# Shaping a nanobody against CheW

The target is the chemotaxis protein CheW from a Planctomycetota bacterium.

Target sequence: MTETTSRICTFRVNGLLLGLKVSDVQEVVKSQHITPVPLAPPIVLGLVNLRGLVLPAVNLKWRIGLQSTENDCGIHVVLRHGTELISLPVDSIEDVVTLDNHRRANPPENLHLSLRDACAAAWDLGNQLLLELDPERLIRQRDSENT

Starting nanobody: QVQLVESGGGLVQAGDSLRLSCAASGRTFSYDIDGWFRQALGKEREFVAVIALRNGATYYTDSVKGRFTISRDNAKNTVYLQMNSLKPEDTAVYYCARLAFSSGGGGFYFNLKLYWGQGTQVTVSS

Computed backbone of the complex, before any changes:
């Protein structure tokens, strides 16, 4: 069977329209508190407690080359990657969209390097561009680091 | 991969001291952060103390400052929590944790993983 569509959970970070495949999203939490981990490198904002399970909160803005903001409570998209759960703070949650896979494209070459490095795909919605993030690249970088 | 094993918990009286140990096995990277967290019954797990492997810097939650000391023996790959002047509110399961990273050259890269020990119970009676 060939998949003809993808379902993408969409959200905003600093005005950018970003997304993750719904299959990579565990859940969205509207008022998630972050427990700080002082001395952690910038990629880590701290820890979150999801019904007793402790998982890292990744500094998504820092990861994709944006100015980070300090906020210890807000909207989080909880990402599944392998056996790990990772919490991603976002500015706002938007719709789940169903997109035709024939419209799936490579990320634009002119994106800022850190953002492009984190993207799996781009989707032209007509009035704006949706950037689909790669879960693997959010928490680690591939060996080809000159891109 | 990293494995963490805590020891040293127990039942003590208020005002007593205890020393927790966390033996780590596996890889260690300069950006790693070792720490102690605790979870009291019915509460969320909270940070207690952390130590940065790169320079030995430490940081403590306010309620334990001046009473608890985190330290590390690099040769034994072991982190300690010396707990003095214990109070009933320190009663919790204490977890050793390692926030593991790697970093590369001129770009951004890392291998982010959070490792936990099994926990050791500390009970402080009044």
């Amino acid at each position: 069977m060939t998949e003809t569509t993808s379902r993408i959970c969409t959200f905003r970070v600093n005005g950018l329209l970003l997304g993750l495949k719904v299959s990579d999203v565990q859940e969205v939490v509207k008022s998630q508190h972050i427990t700080p981990v002082p001395l952690a490198p910038p990629i880590v904002l701290g820890l979150v407690n999801l019904r007793g399970l402790v998982l890292p909160a990744v500094n998504l803005k820092w990861r994709i080359g944006l100015q980070s903001t300090e906020n210890d409570c807000g909207i989080h998209v909880v990402l599944r990657h392998g056996t790990e759960l990772i919490s991603l703070p976002v500015d706002s949650i938007e719709d789940v969209v169903t997109l035709d896979n024939h419209r799936r494209a490579n990320p634009p070459e002119n994106l800022h390097l850190s953002l492009r490095d984190a993207c799996a795909a781009a989707w032209d919605l007509g009035n704006q561009l949706l950037l689909e993030l790669d879960p693997e690249r959010l928490i680690r970088q591939r060996d080809s680091e000159n891109t | 991969q990293v494995q963490l094993v805590e020891s040293g918990g127990g039942l003590v009286q208020a005002g007593d001291s205890l020393r927790l140990s966390c033996a780590a096995s596996g890889r260690t990277f300069s950006y790693d952060i070792d720490g102690w967290f605790r979870q009291a019954l019915g509460k969320e797990r909270e940070f207690v103390a952390v130590i940065a492997l790169r320079n030995g810097a430490t940081y403590y939650t306010d309620s334990v400052k001046g009473r608890f000391t985190i330290s590390r023996d690099n040769a034994k790959n072991t982190v300690y929590l010396q707990m003095n002047s214990l109070k009933p509110e320190d009663t919790a399961v204490y977890y050793c944790a390692r926030l593991a990273f790697s970093s590369g050259g001129g770009g951004f890269y890392f291998n982010l993983k959070l490792y936990w020990g099994q926990g050791t119970q500390v009970t402080v009676s009044s």

All structures and outcomes here are computed predictions, with no experiment behind them. Numbering is sequential along each chain and follows no antibody scheme.

At the start, the binder's CDR1 and CDR2 rest on the target loop spanning P38 to P41. CDR3 reaches target I43, V44 and R140, and its K113 forms a salt bridge with target E84. Framework residues lie against target T35, L47, N49 and V54.

Every swap is in the binder, and each mutant is compared with the parent sequence, the best design up to that point.

## CDR1 and CDR2 at the target's L39 loop

Q: What does R54V do in CDR2?

A: Predicted binding is essentially unchanged, and the parent sequence stays. Neither arginine nor valine holds a steady contact here, which may explain the tolerance. Elsewhere, binder Y109 settles against target R140.

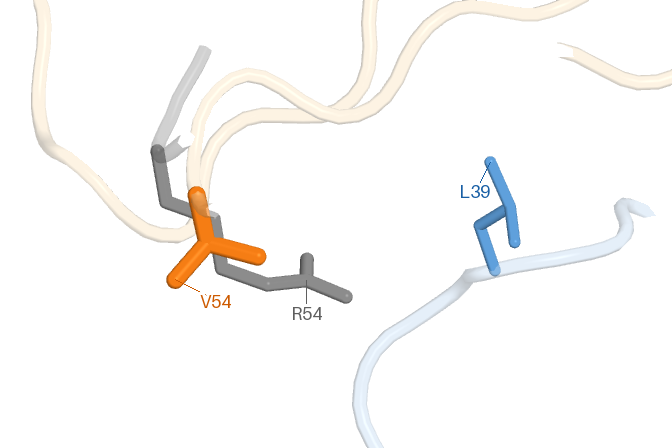
R54V near target L39, with the old side chain in gray, the new one in orange and the target in blue. Only one of the repeated predictions is pictured each time, with dashes for its possible hydrogen bonds; the text follows the consensus of the predictions, so the two can differ.

Q: What happens with I33L in CDR1?

A: Predicted affinity holds level, so I33 is retained. The pose shifts, but leucine covers target L39 and A40 just as isoleucine does, as suits two hydrophobic side chains of equal size.

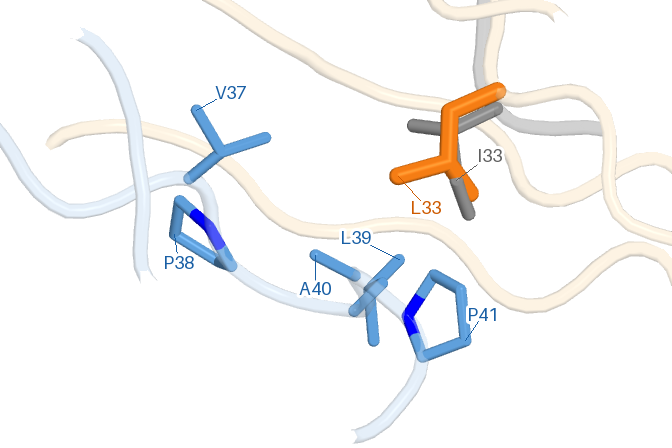
I33L beside target residues V37 to P41.

Q: How does I33G/V50A/A57M, across CDR1 and CDR2, fare?

A: It is disfavored by the calculation and dropped. In the parent sequence, I33 lies on target L39 and A40, V50 grazes V37 to L39, and A57 meets L39. The mutant cannot be placed with confidence. Trimming two hydrophobic side chains may leave this loop poorly covered, but no single swap can be blamed.

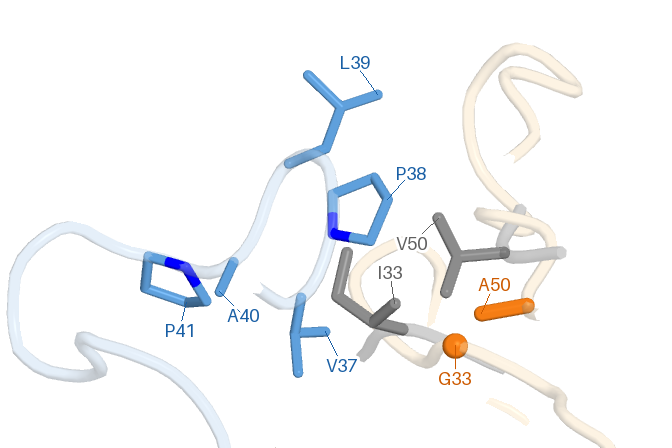
I33G and V50A beside target residues V37 to P41.

## CDR3 along the target's tail and P41

Q: What is the effect of N111A?

A: Predicted binding stays about the same, and the swap is not kept. Asparagine only brushes target I139 and R140, and alanine makes no lasting contact, so there seems little to lose. Binder E44 also leaves target N49.

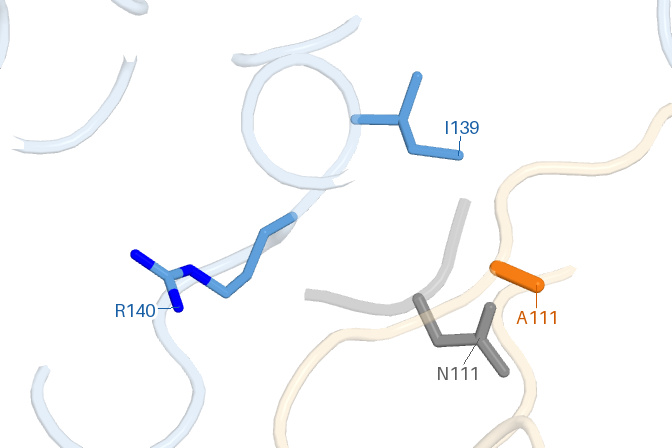
N111A near target I139 and R140.

Q: And Y109T?

A: The calculation has no real preference, so Y109 remains. Tyrosine hardly reaches target Q141, whereas threonine hydrogen-bonds to its backbone and rests on D143. Binder E44 again leaves target N49. Extra hydrogen bonds do not automatically raise predicted affinity.

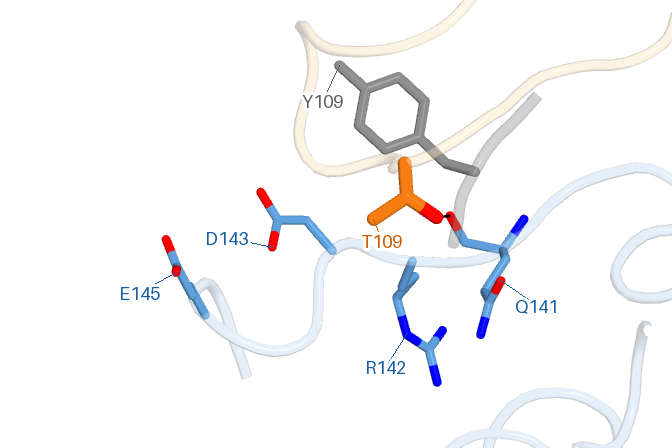
Y109T with target Q141, R142, D143 and E145.

Q: What comes of F101L?

A: Predicted affinity barely moves, and the parent sequence stands. Phenylalanine spans target P41 and I43, while the smaller leucine keeps only P41. Small rearrangements, such as binder L99 meeting target P56, may offset the loss.

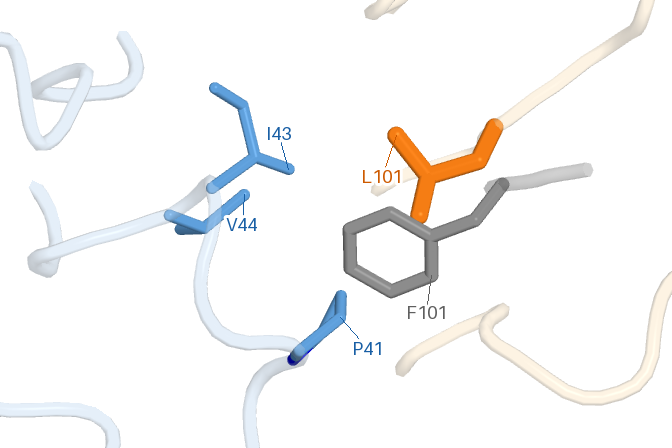
F101L with target P41, I43 and V44.

## The edge of CDR1

Q: What does S30R do?

A: Predicted binding is stronger, and R30 enters the parent sequence. Neither serine nor arginine touches the target steadily in this model, so direct contacts do not explain the gain. Elsewhere, binder Y109 meets target R142 and binder L114 meets target L55.

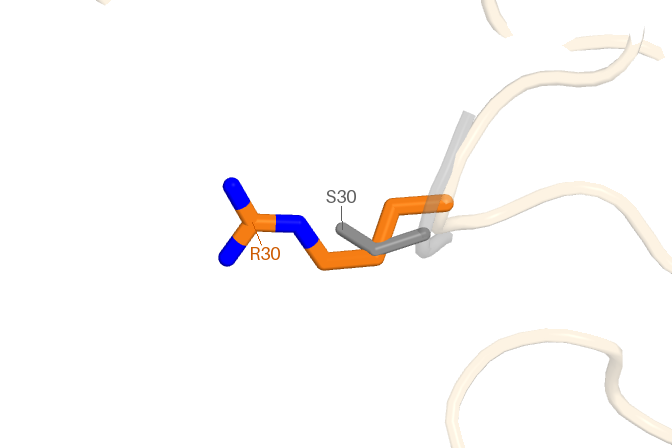
S30R, with no target residue close enough to be drawn.

## The target's hydrophobic face, from V37 to P56

Q: How does F110L in CDR3 turn out?

A: Predicted affinity increases, and the swap is carried forward. In this parent sequence, F110 makes a backbone hydrogen bond with target Q141. Leucine bonds to the backbone of I139 instead and lays its side chain on V44 and P56, while binder F108 takes over the Q141 bond and reaches P41.

The loop seems to slide along the tail, giving a nonpolar patch a nonpolar partner. The gain comes despite losing the salt bridge from binder K113 to target E84.

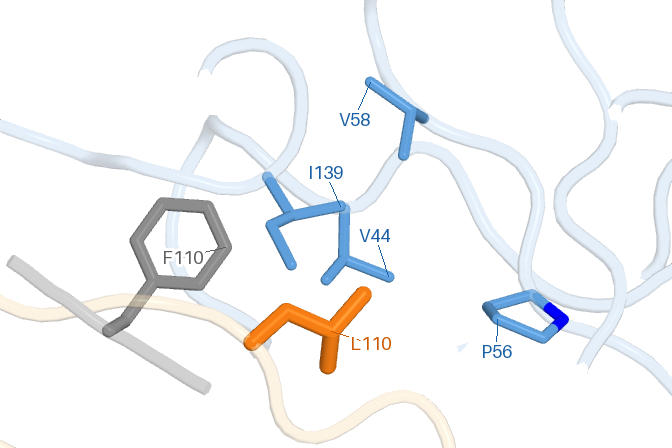
F110L with target V44, P56, V58 and I139, the old binder laid onto the new pose.

Q: What about V50W in CDR2?

A: This swap is predicted to strengthen binding and joins the parent sequence. Valine touches target P38, whereas tryptophan extends to V37 and L47. Its broad ring plausibly covers hydrophobic surface beyond valine's reach, outweighing the lost contact between binder A57 and target L39.

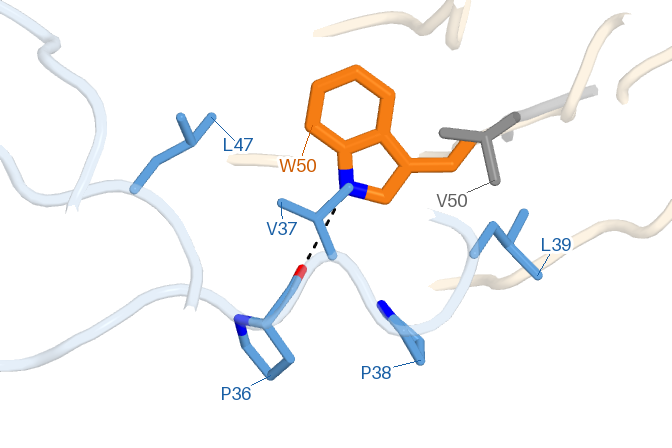
V50W with target P36 to L39 and L47.

## CDR3 positions 109 to 112 and the L39 loop

Q: What follows from Y109I?

A: Predicted binding is much weaker, so the mutant is set aside. Tyrosine rests on target R140, while isoleucine meets D143 and forms a backbone hydrogen bond with Q141. Binder F108 loses that same bond, along with its contacts to target P41 and D143. The cost may come from dislodging F108, since threonine at 109 is tolerated in the earlier loop arrangement.

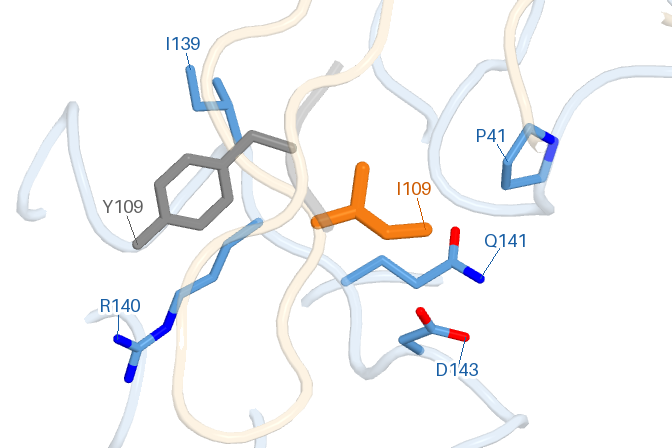
Y109I with target P41, I139, R140, Q141 and D143.

Q: How does I33V/Y59V/L110W compare?

A: Predicted affinity is far lower, and none of these swaps is kept. Position 33 trades target L39 and A40 for V37, and position 59 keeps P38 but loses L39. Tryptophan at 110 lies on target I43, I139 and Q141, giving up leucine's hold on V44 and P56.

The pose shifts, and binder F108 and R54 lose their hydrogen bonds to target Q141 and L39. Both the L39 loop and the tail are disturbed, so the cause cannot be narrowed to one swap.

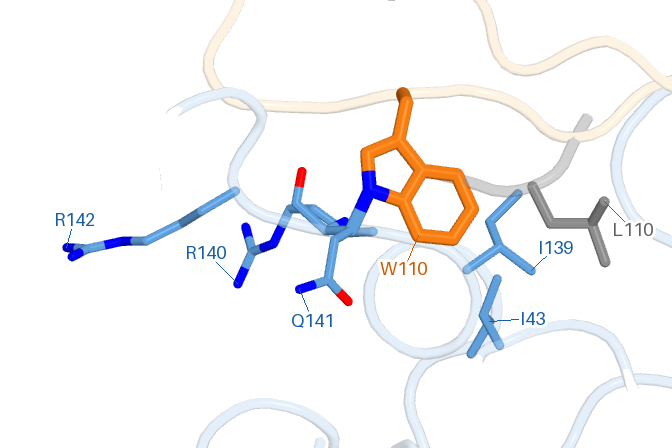
L110W with target I43 and I139 to R142, the old binder laid onto the new pose.

Q: What does L112Y do?

A: It is strongly disfavored by the calculation, and L112 stays. Leucine nestles among target H81, E84, I86 and I139, while tyrosine leaves them for P56. Binder L110 also loses target V44. The longer, rigid side chain probably fits poorly in leucine's place and unsettles its neighbors.

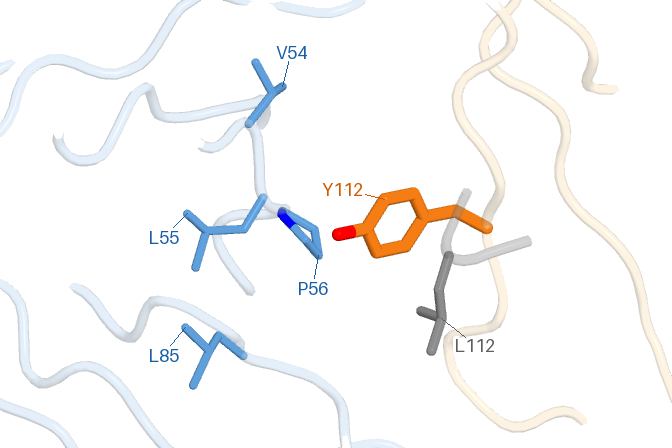
L112Y with target V54, L55, P56 and L85, the old binder laid onto the new pose.

Q: What happens with Y109I/L110Y/N111P?

A: Predicted affinity is higher, and all three swaps pass into the parent sequence. Position 109 moves from target R140 to P41, Q141 and D143, with a backbone hydrogen bond to Q141. Tyrosine at 110 lies against H81, I139 and R140. Proline, replacing an asparagine with no steady contact, takes over V44 and P56 from leucine. Binder Y31 also gains a hydrogen bond to target D143.

Proline may stiffen the loop while keeping the hydrophobic patch covered. Since Y109I alone sharply weakens predicted binding, its effect appears to depend on its neighbors, and the credit belongs to the combination.

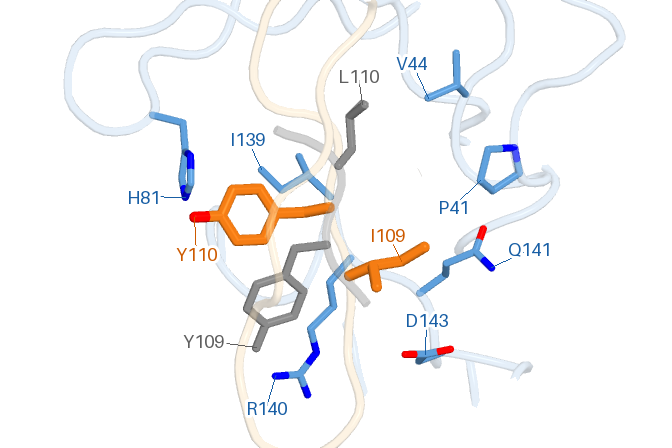
Y109I and L110Y with target P41, V44, H81, I139 to Q141 and D143.

Q: What is the result of Y59V/I109M/Y110V?

A: Predicted affinity decreases sharply, and the mutant is discarded. Valine at 59 still touches target P38 and L39. Methionine keeps P41 and the Q141 backbone bond but loses D143, and valine at 110 keeps I139 and R140 but loses H81. Binder W50 also slips off target L39. Replacing two aromatic rings may thin the packing, though the swaps cannot be judged separately.

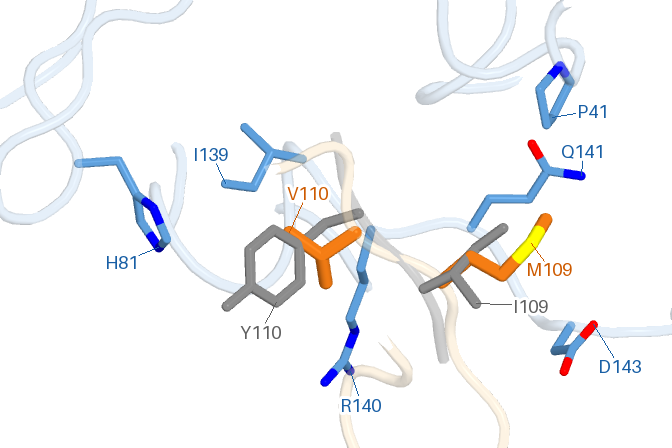
I109M and Y110V with target P41, H81, I139 to Q141 and D143.

Q: What does I33L do in this parent sequence?

A: Predicted binding is again about equal, and I33 remains. Both side chains cover target L39 and A40, although binder W50 loses target L39 and L47 in the mutant.

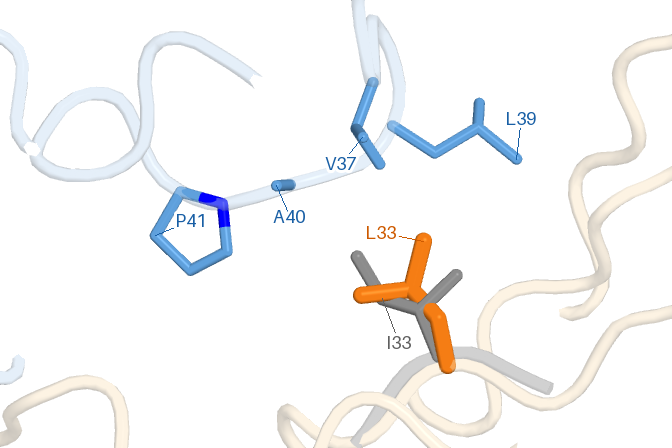
I33L with target V37, L39, A40 and P41.

## The whole interface

The best design is S30R/V50W/Y109I/F110Y/N111P relative to the start. Its predicted binding is far stronger, and its interface is modelled with confidence.

Final sequence: QVQLVESGGGLVQAGDSLRLSCAASGRTFRYDIDGWFRQALGKEREFVAWIALRNGATYYTDSVKGRFTISRDNAKNTVYLQMNSLKPEDTAVYYCARLAFSSGGGGFIYPLKLYWGQGTQVTVSS

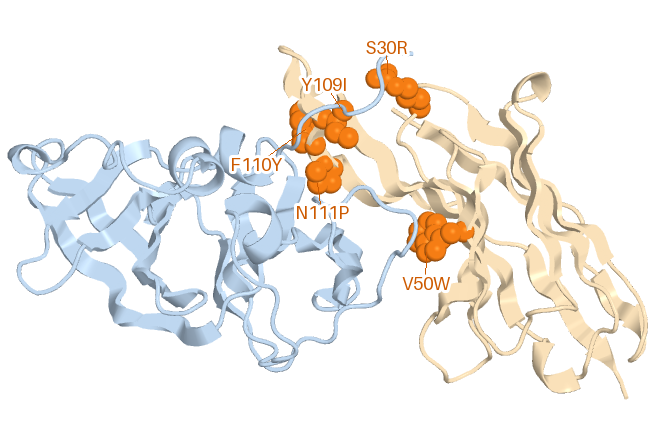
The final complex, with the target in pale blue, the binder in pale orange and side chains that differ from the start as orange spheres.

Q: What does this target want from a binder?

A: The predictions favor hydrophobic cover for target V37 to P41 and L47: isoleucine or leucine at binder position 33, tryptophan at 50 and the original tyrosine at 59. In CDR3, they favor I109, Y110 and P111 together, pairing the backbone with target Q141, setting a ring against H81 and I139, and covering V44 and P56. Binder L114 and W116 rest on target V54.

Charged partners line the rim of the final model, where binder R30, R54 and K113 form salt bridges with target D143, E145 and E84, respectively. Their individual worth in this pose is untested.

The predictions argue against tyrosine at 112, Y109I on its own, and the combinations that shrink side chains at 33, 50 or 59. CDR3 swaps are best judged together, because one change can shift which residues face the target.